# Binding a helical surface of the Clostridium estertheticum DUF1492 protein

This site on the DUF1492 domain-containing protein from Clostridium estertheticum poses a problem of mixed chemistry. Its helices expose leucine, methionine, valine and aromatic rings alongside glutamates and amides, so a binder must cover greasy surface without stranding polar groups that water would otherwise satisfy. Every structure and binding outcome described here is a computational prediction, not a measurement.

Target sequence: MNYIEEAEEYLTNYDNLKISLENLRMDVIELDETFKSIKAINYSGMPHGSGAGEPSDAILNKMFQRDQKKVMYDETLNVITRMEKIFANLQEADMKILRLWYIDGYRCEQLIKDLNCSESTIFRNKRKAIRVLAIQLFGLKGIA

Starting binder sequence: MRRSRRDREFERFFLRVLISHLAEKAAERGNARLAAILRQLLAEYAEASGDSGEFFRLFFRRLRRSR

Structure prediction before any mutation:
Amino acid sequence: MNYIEEAEEYLTNYDNLKISLENLRMDVIELDETFKSIKAINYSGMPHGSGAGEPSDAILNKMFQRDQKKVMYDETLNVITRMEKIFANLQEADMKILRLWYIDGYRCEQLIKDLNCSESTIFRNKRKAIRVLAIQLFGLKGIA
Amino acid sequence: MRRSRRDREFERFFLRVLISHLAEKAAERGNARLAAILRQLLAEYAEASGDSGEFFRLFFRRLRRSR
Repeated sequence: MNYIEEAEEYLTNYDNLKISLENLRMDVIELDETFKSIKAINYSGMPHGSGAGEPSDAILNKMFQRDQKKVMYDETLNVITRMEKIFANLQEADMKILRLWYIDGYRCEQLIKDLNCSESTIFRNKRKAIRVLAIQLFGLKGIA
Repeated sequence: MRRSRRDREFERFFLRVLISHLAEKAAERGNARLAAILRQLLAEYAEASGDSGEFFRLFFRRLRRSR
């Protein structure tokens, strides 16, 4: 595994992870509402035109989907929480360059203007910052 | 209709990270069997080029049964 490249992917996908967390939360809510509706139909006493798909199968399928989304939500939250703890422990200058470059998608020209430093300084500082991040993300896992 | 290349790339990253984290948690909790299953799934996923969603659904079904 190339840990530098993996750290870059974590940063590049950070906003998408946060969006996915919110979407998973909403999916669980929607599945709960659908599950309640299926249960109400099953208790209505009305005939259902289903051969192999009895109401209990539909309920079990919805329970499985909900459990899946809940596990995905919990693990996504764990990943985001770990990343945010690491971000808070990084030096301010390191976090700023990683955020601007990987998360906010700034071009090098914008970084030169915003940070008031040379192109070579930006690349040097970014390389240092991504190495620190990779060590904190994966060096701890390598010890455990 | 078609999901973008970026969306598919994020899904592959997302599933890889999730399966990897779950394998680590299983190992930390002493469940070596589950950890081995998750590592095998991760290896199969790395070689598979296709439907990430279906693979993940089968994974959760196995995890649910192994509880």

The binder is a 67-residue miniprotein that meets the target through helices 1 and 3. Each round makes one or more swaps in the best design so far.

## Round 1

The first swap puts histidine in place of Phe13, a helix 1 residue resting against target Glu9, Tyr10, Asn13 and Leu17. Introduced into this binder, it is a predicted setback for binding. The model finds no reliable placement for the variant, which is dropped. A smaller, more polar ring probably covers this patch less well.

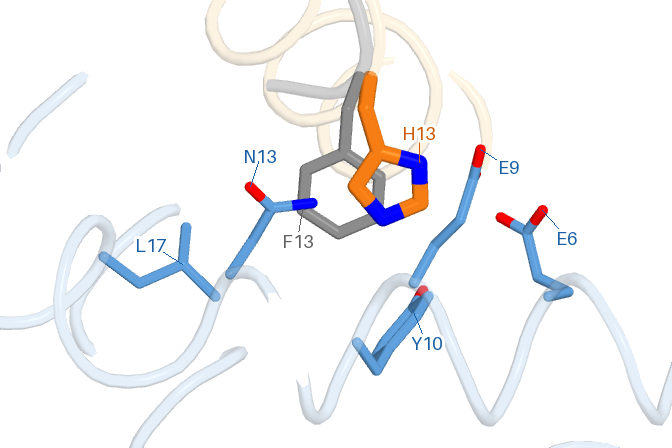
Histidine in place of Phe13, overlaid on the earlier pose, with the old side chain gray, the new one orange, and target Glu6, Glu9, Tyr10, Asn13 and Leu17 blue. Dashes in these pictures mark polar contacts in a single prediction; a bond that most other predictions lack is treated as absent in the text.

## Round 2

Tyrosine goes in place of Leu22, which lies against target Glu75 from helix 1. Should this swap be adopted, the target is expected to be held about equally tightly. The ring reaches target Val71 as well as Glu75, while binder Arg61 loses touch with target Phe64. The position seems to have room for bulk without rewarding it, and leucine stays.

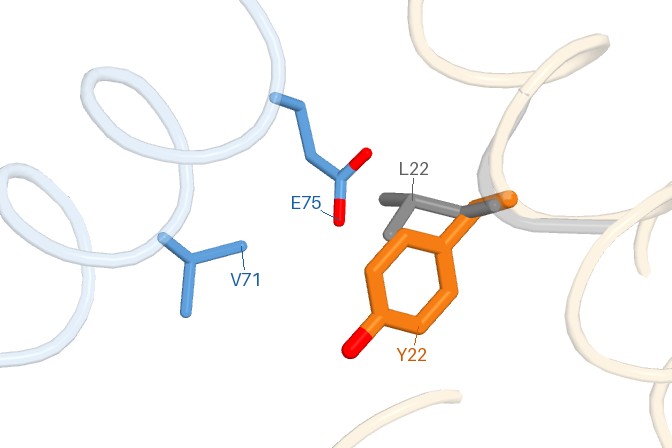
Tyrosine in place of Leu22, beside target Val71 and Glu75.

## Round 3

Serine goes in place of Arg16, the helix 1 residue that forms salt bridges with target Glu6 and Glu9. The prediction flags a possible loss of affinity. No dependable pose emerges, and arginine stays. Serine has neither the charge nor the reach to pair with those carboxylates, which likely explains the loss.

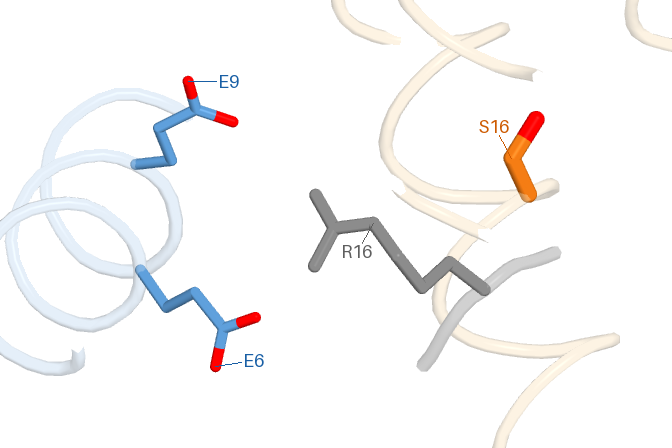
Serine in place of Arg16, with target Glu6 and Glu9.

## Round 4

This round puts serine in place of His21, which leans on target Val79, and glutamate in place of Gln40, a helix 2 residue with no lasting target contact. The resulting binder is predicted to be tighter than the best design so far, and both swaps carry forward.

Ser21 hydrogen-bonds to target Glu75, Glu40 still has no steady partner, and binder Arg61 leaves target Phe64. The new hydrogen bond is a plausible source of the gain, though neither swap is tested alone.

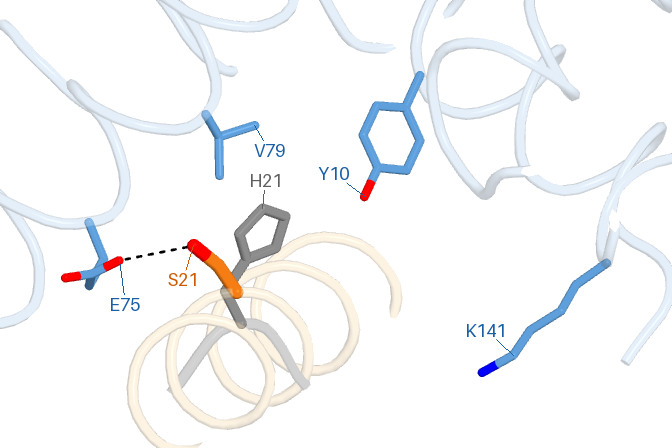
Serine in place of His21, with target Tyr10, Glu75, Val79 and Lys141.

## Round 5

Asparagine goes in place of Arg16, the partner of target Glu6 and Glu9, and isoleucine in place of Phe56, which covers target Met72 from helix 3. Versus the best design so far, the pair is predicted to bind worse and is set aside. Asn16 holds no steady contact, and Ile56 only grazes target Gln68. Losing the salt bridges could be enough, as round 3 suggests, but the lost packing may contribute.

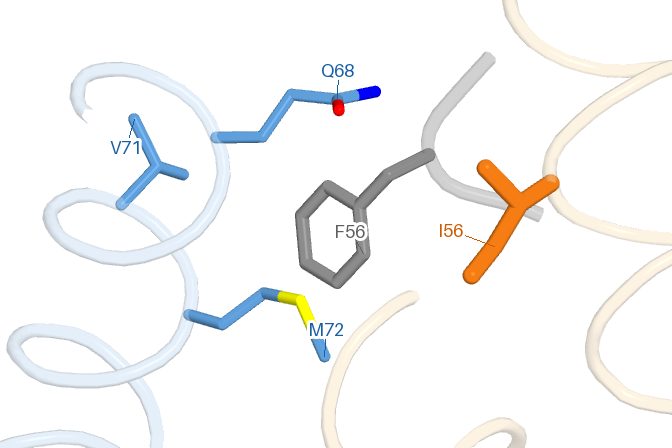
Isoleucine in place of Phe56, near target Gln68, Val71 and Met72.

## Round 6

Glutamate goes in place of Leu18, which sits against target Glu75, and histidine in place of Arg64, which lies on target Phe64. Relative to the best design so far, these swaps weaken the modelled interaction, so neither is kept.

Glu18 packs against target Met72 and hydrogen-bonds to Thr76, including its backbone, while His64 has no lasting contact. The new bonds may not repay the cost of burying a carboxylate near target Glu75, although the loss at position 64 could also matter.

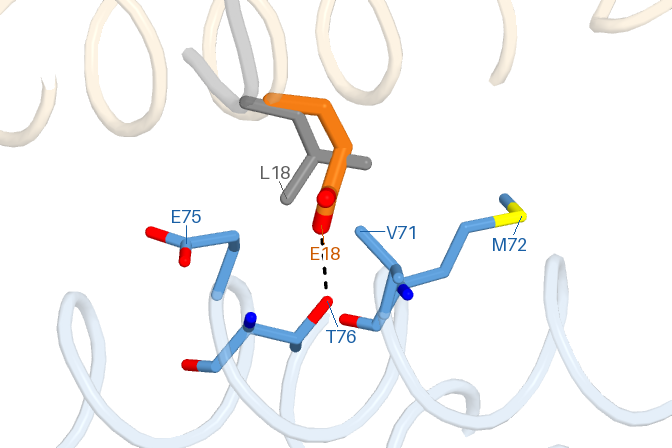
Glutamate in place of Leu18, among target Val71, Met72, Glu75 and Thr76.

## Round 7

Alanine goes in place of Leu18 and threonine in place of Ser21. Both old residues meet target Glu75, the leucine by packing and the serine by a hydrogen bond. Together the swaps are a large predicted setback and are discarded. The complex cannot be modelled with confidence. Alanine may leave a gap, or threonine's extra methyl may disturb the hydrogen bond.

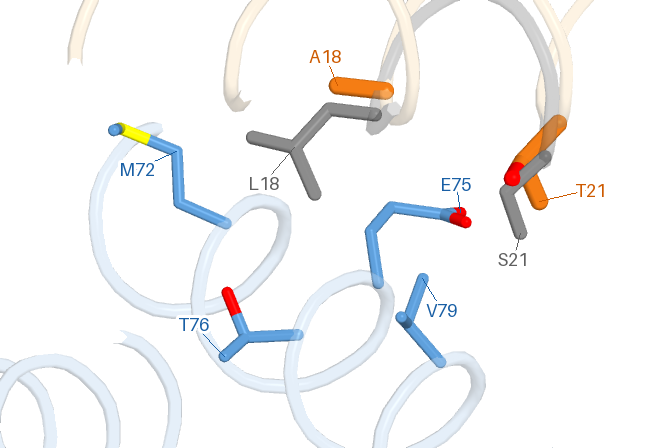
Threonine in place of Ser21 and alanine in place of Leu18, with target Met72, Glu75, Thr76 and Val79.

## Round 8

Helix 1 receives leucine in place of Phe14, glutamine in place of Arg16 and phenylalanine in place of Leu18. Phe14 spans target Leu17, Met72 and Thr76, Arg16 pairs with Glu6 and Glu9, and Leu18 touches Glu75.

With these swaps, the target is expected to be held far more weakly. No trustworthy pose results, and none is kept. The missing charge at 16 and crowding at 18 are both plausible causes, and the effect of Leu14 cannot be separated out.

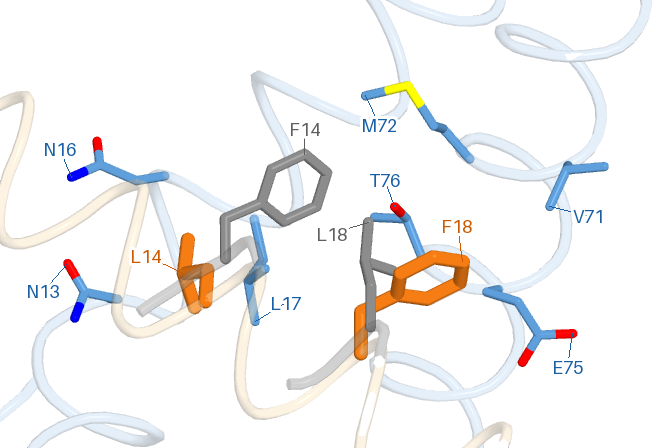
Leucine in place of Phe14 and phenylalanine in place of Leu18, overlaid on the earlier pose near target Leu17, Met72, Glu75 and Thr76.

## Round 9

The swaps are leucine in place of Phe10, tryptophan in place of Val17 and phenylalanine in place of Lys25. Phe10 covers target Asn13, Asn16 and Leu17, Val17 touches Tyr10 and Val79, and Lys25 forms a salt bridge with Glu75.

The prediction flags a possible large loss of affinity, and the set is dropped. The binder's placement becomes uncertain. Reduced cover at 10, excess bulk at 17 and a lost charge at 25 could each contribute.

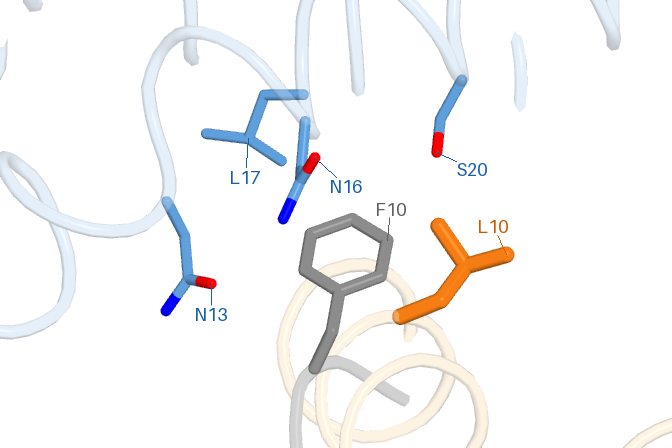
Leucine in place of Phe10, overlaid on the earlier pose with target Asn13, Asn16, Leu17 and Ser20.

## Round 10

Asparagine goes in place of Leu18, next to target Glu75, and tyrosine in place of Phe56, on target Met72. The result is a looser predicted binder than the best design so far and is not retained.

Asn18 hydrogen-bonds to target Thr76, Tyr56 packs against Gln68 and Met72, and binder Phe14 now reaches target Ser20. Since tyrosine preserves the old contact, suspicion falls on the polar residue at 18, as in round 6, though it is not isolated.

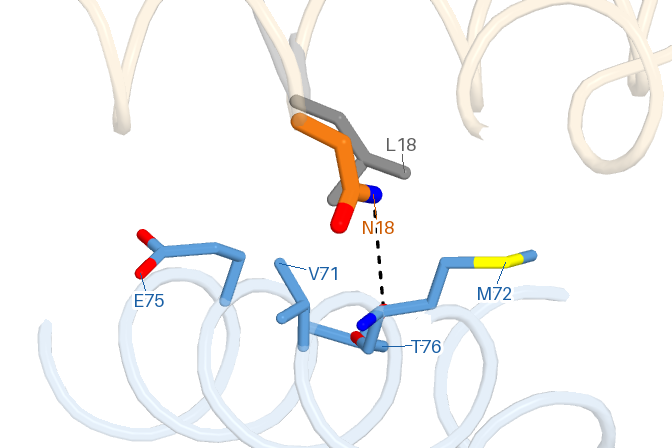
Asparagine in place of Leu18, with target Val71, Met72, Glu75 and Thr76.

## Round 11

This round puts glutamate in place of Arg16, alanine in place of Ser21 and histidine in place of Phe60. Arg16 pairs with target Glu6 and Glu9, Ser21 bonds to Glu75, and Phe60, on helix 3, lies against Phe64, Gln68 and Val71.

Versus the best design so far, the variant is predicted to bind far worse and is abandoned. It has no well-defined pose. Glu16 probably repels the target's glutamates, while the other swaps remove a hydroxyl and make a packing ring more polar.

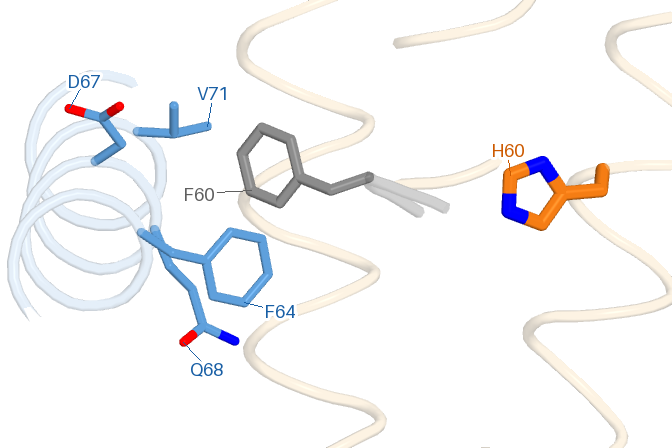
Histidine in place of Phe60, overlaid on the earlier pose with target Phe64, Asp67, Gln68 and Val71.

## Round 12

Lysine goes in place of Leu22, glutamine in place of Phe56 and alanine in place of Arg57. Leu22 touches target Val71 and Glu75, Phe56 covers Met72, and Arg57 only brushes Phe64 and Gln68. Relative to the best design so far, the modelled interaction becomes much stronger, and all three swaps carry forward.

Lys22 keeps the packing against target Glu75 and adds a salt bridge to it. Gln56 still meets target Met72, and Ala57 has no steady contact. Binder Phe14 gains target Ser20, while binder Arg64 loses target Phe64. The new charge pair is an appealing explanation, but the credit belongs to the set.

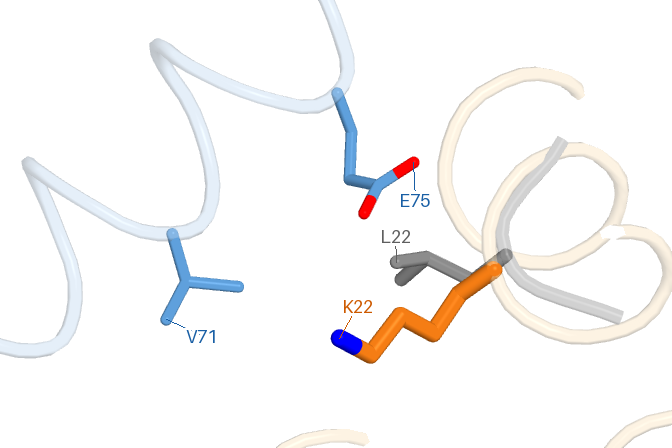
Lysine in place of Leu22, beside target Val71 and Glu75.

## Round 13

Isoleucine goes in place of Phe13, which still rests on target Glu9, Tyr10, Asn13 and Leu17. Introduced into this binder, it is a large predicted setback, and phenylalanine stays. The model cannot settle on a pose. Taken with round 1, this suggests that neither greasiness nor a ring alone suffices: the patch seems to want a broad, flat, nonpolar face.

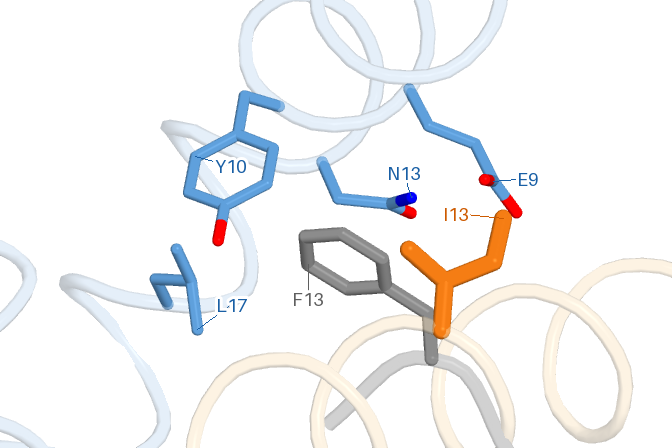
Isoleucine in place of Phe13, overlaid on the earlier pose with target Glu9, Tyr10, Asn13 and Leu17.

## Round 14

Valine goes in place of Leu18, which now contacts target Met72, Glu75 and Thr76. With this swap, the target is expected to be held more tightly, and valine carries forward.

Val18 keeps Met72 and Glu75 but gives up Thr76. Binder Phe14, Ser21 and Phe59 gain packing against target Met72, Glu75 and Val71, respectively, while binder Gln56 largely withdraws from Met72. A slightly shorter nonpolar side chain may let its neighbors settle closer.

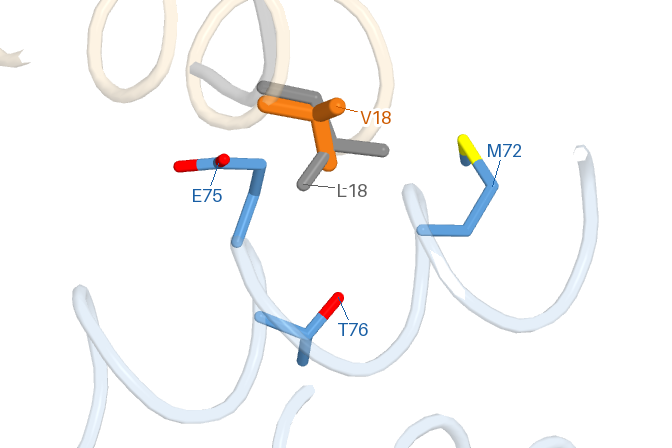
Valine in place of Leu18, with target Met72, Glu75 and Thr76.

## Round 15

The swaps are isoleucine in place of Phe10, tyrosine in place of Phe60 and alanine in place of Leu63. Phe10 covers target Asn13, Asn16 and Leu17, Phe60 meets Gln68, Val71 and Met72, and Leu63 just skims Val71.

The prediction flags a possible large loss of affinity, so none is kept. No convincing complex emerges. Losing the ring at 10 or burying a hydroxyl at 60 could be responsible, and trimming Leu63 might loosen the binder's own fold.

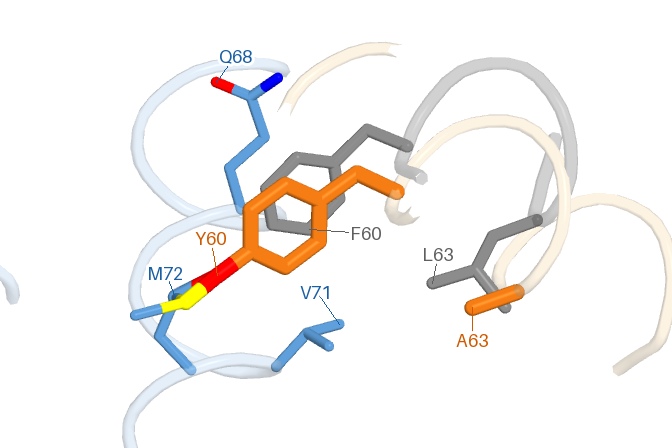
Tyrosine in place of Phe60 and alanine in place of Leu63, near target Gln68, Val71 and Met72.

## Round 16

Proline goes in place of Phe13, methionine in place of Phe14 and glutamate in place of Gln56. Phe13 covers target Glu9, Tyr10, Asn13 and Leu17, Phe14 spans Leu17, Ser20, Met72 and Thr76, and Gln56 hardly reaches Met72.

The resulting binder is predicted to be far looser than the best design so far and is discarded. Its pose is unresolved. Proline is the likeliest cause, since it removes a ring already found sensitive and tends to break helices, but the other swaps may add to the loss.

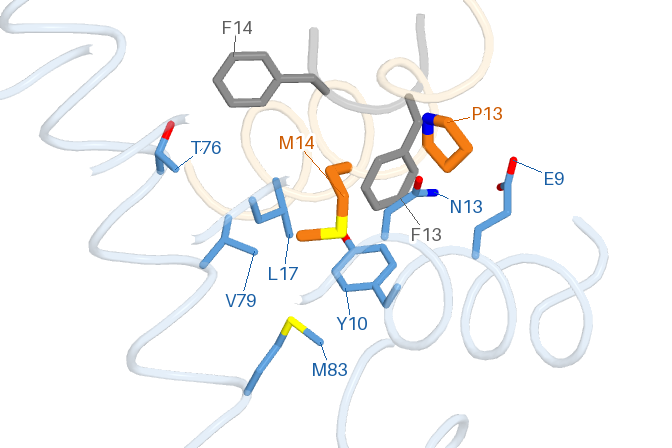
Methionine in place of Phe14 and proline in place of Phe13, overlaid on the earlier pose near target Tyr10, Leu17, Thr76 and Val79.

## Round 17

This round puts leucine in place of Phe14, alanine in place of Val17 and phenylalanine in place of Lys22. Phe14 spans target Leu17, Ser20, Met72 and Thr76, Val17 touches Tyr10, and Lys22 pairs with Glu75. Versus the best design so far, the variant is predicted to bind about equally well and does not replace it.

Leu14 retains target Met72 and Thr76, Ala17 still meets Tyr10, and Phe22 packs against Val71 and Glu75. Binder Phe10 gains target Ser20, while binder Ser21 loses a hydrogen bond to target Asn78 and binder Lys25 stops packing against Glu75. New packing may offset the losses. The result suggests that the salt bridge at 22 is dispensable here, and that Leu14 alone does not explain round 8.

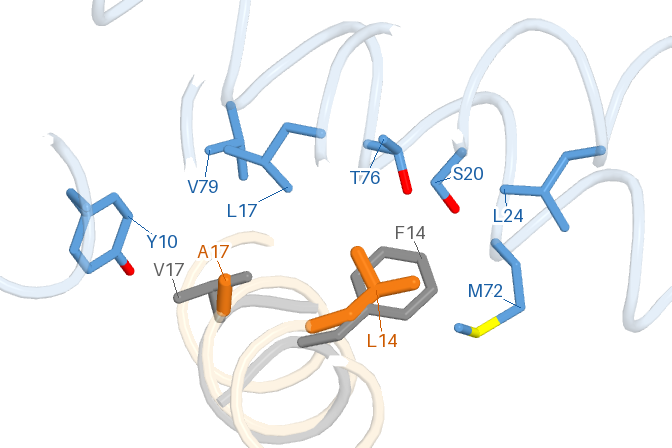
Leucine in place of Phe14 and alanine in place of Val17, near target Tyr10, Leu17, Met72 and Thr76.

## The resulting design

The best design overall comes from round 14. It carries Val18, Ser21, Lys22, Glu40, Gln56 and Ala57, has a confidently modelled interface, and is predicted to bind far better than the start.

Final binder sequence: MRRSRRDREFERFFLRVVISSKAEKAAERGNARLAAILRELLAEYAEASGDSGEFQALFFRRLRRSR

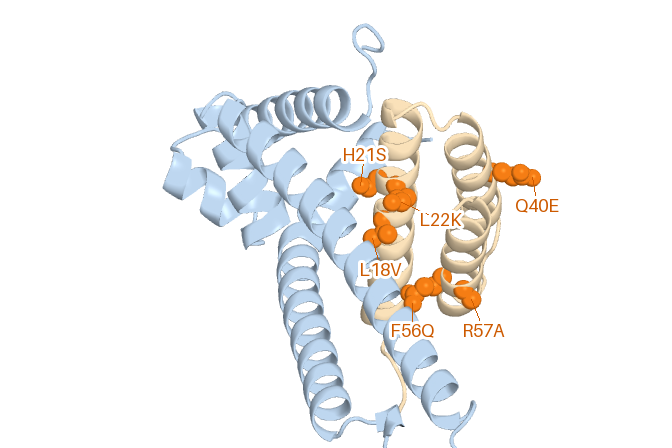
The whole final complex, with the target pale blue, the binder pale orange and the side chains that differ from the start as orange spheres.

## What this target wants from a binder

The predictions favor phenylalanine at binder position 13, against target Tyr10 and Leu17, and arginine at 16, paired with target Glu9. Single swaps support both. Phe10 and Phe60 also look worth keeping, though they are changed only alongside other residues. In the final model, binder Phe59 and Arg64 add packing against target Val71 and Phe64.

Near target Met72, the predictions favor a compact nonpolar residue at binder position 18, with valine ahead of leucine. Binder positions 14 and 17 tolerate smaller nonpolar side chains in one combination, and 56 need not be aromatic. Around target Glu75, the favored design presents Ser21, Lys22 and Lys25, although 22 also accepts a ring. Binder Glu24 pairs with target Arg82 but is untested.

The predictions argue against replacing the ring at 13 or removing the positive charge at 16. Less firmly, because these swaps come in combinations, they disfavor polar, very small or bulky residues at 18, tryptophan at 17 and more polar rings at 60.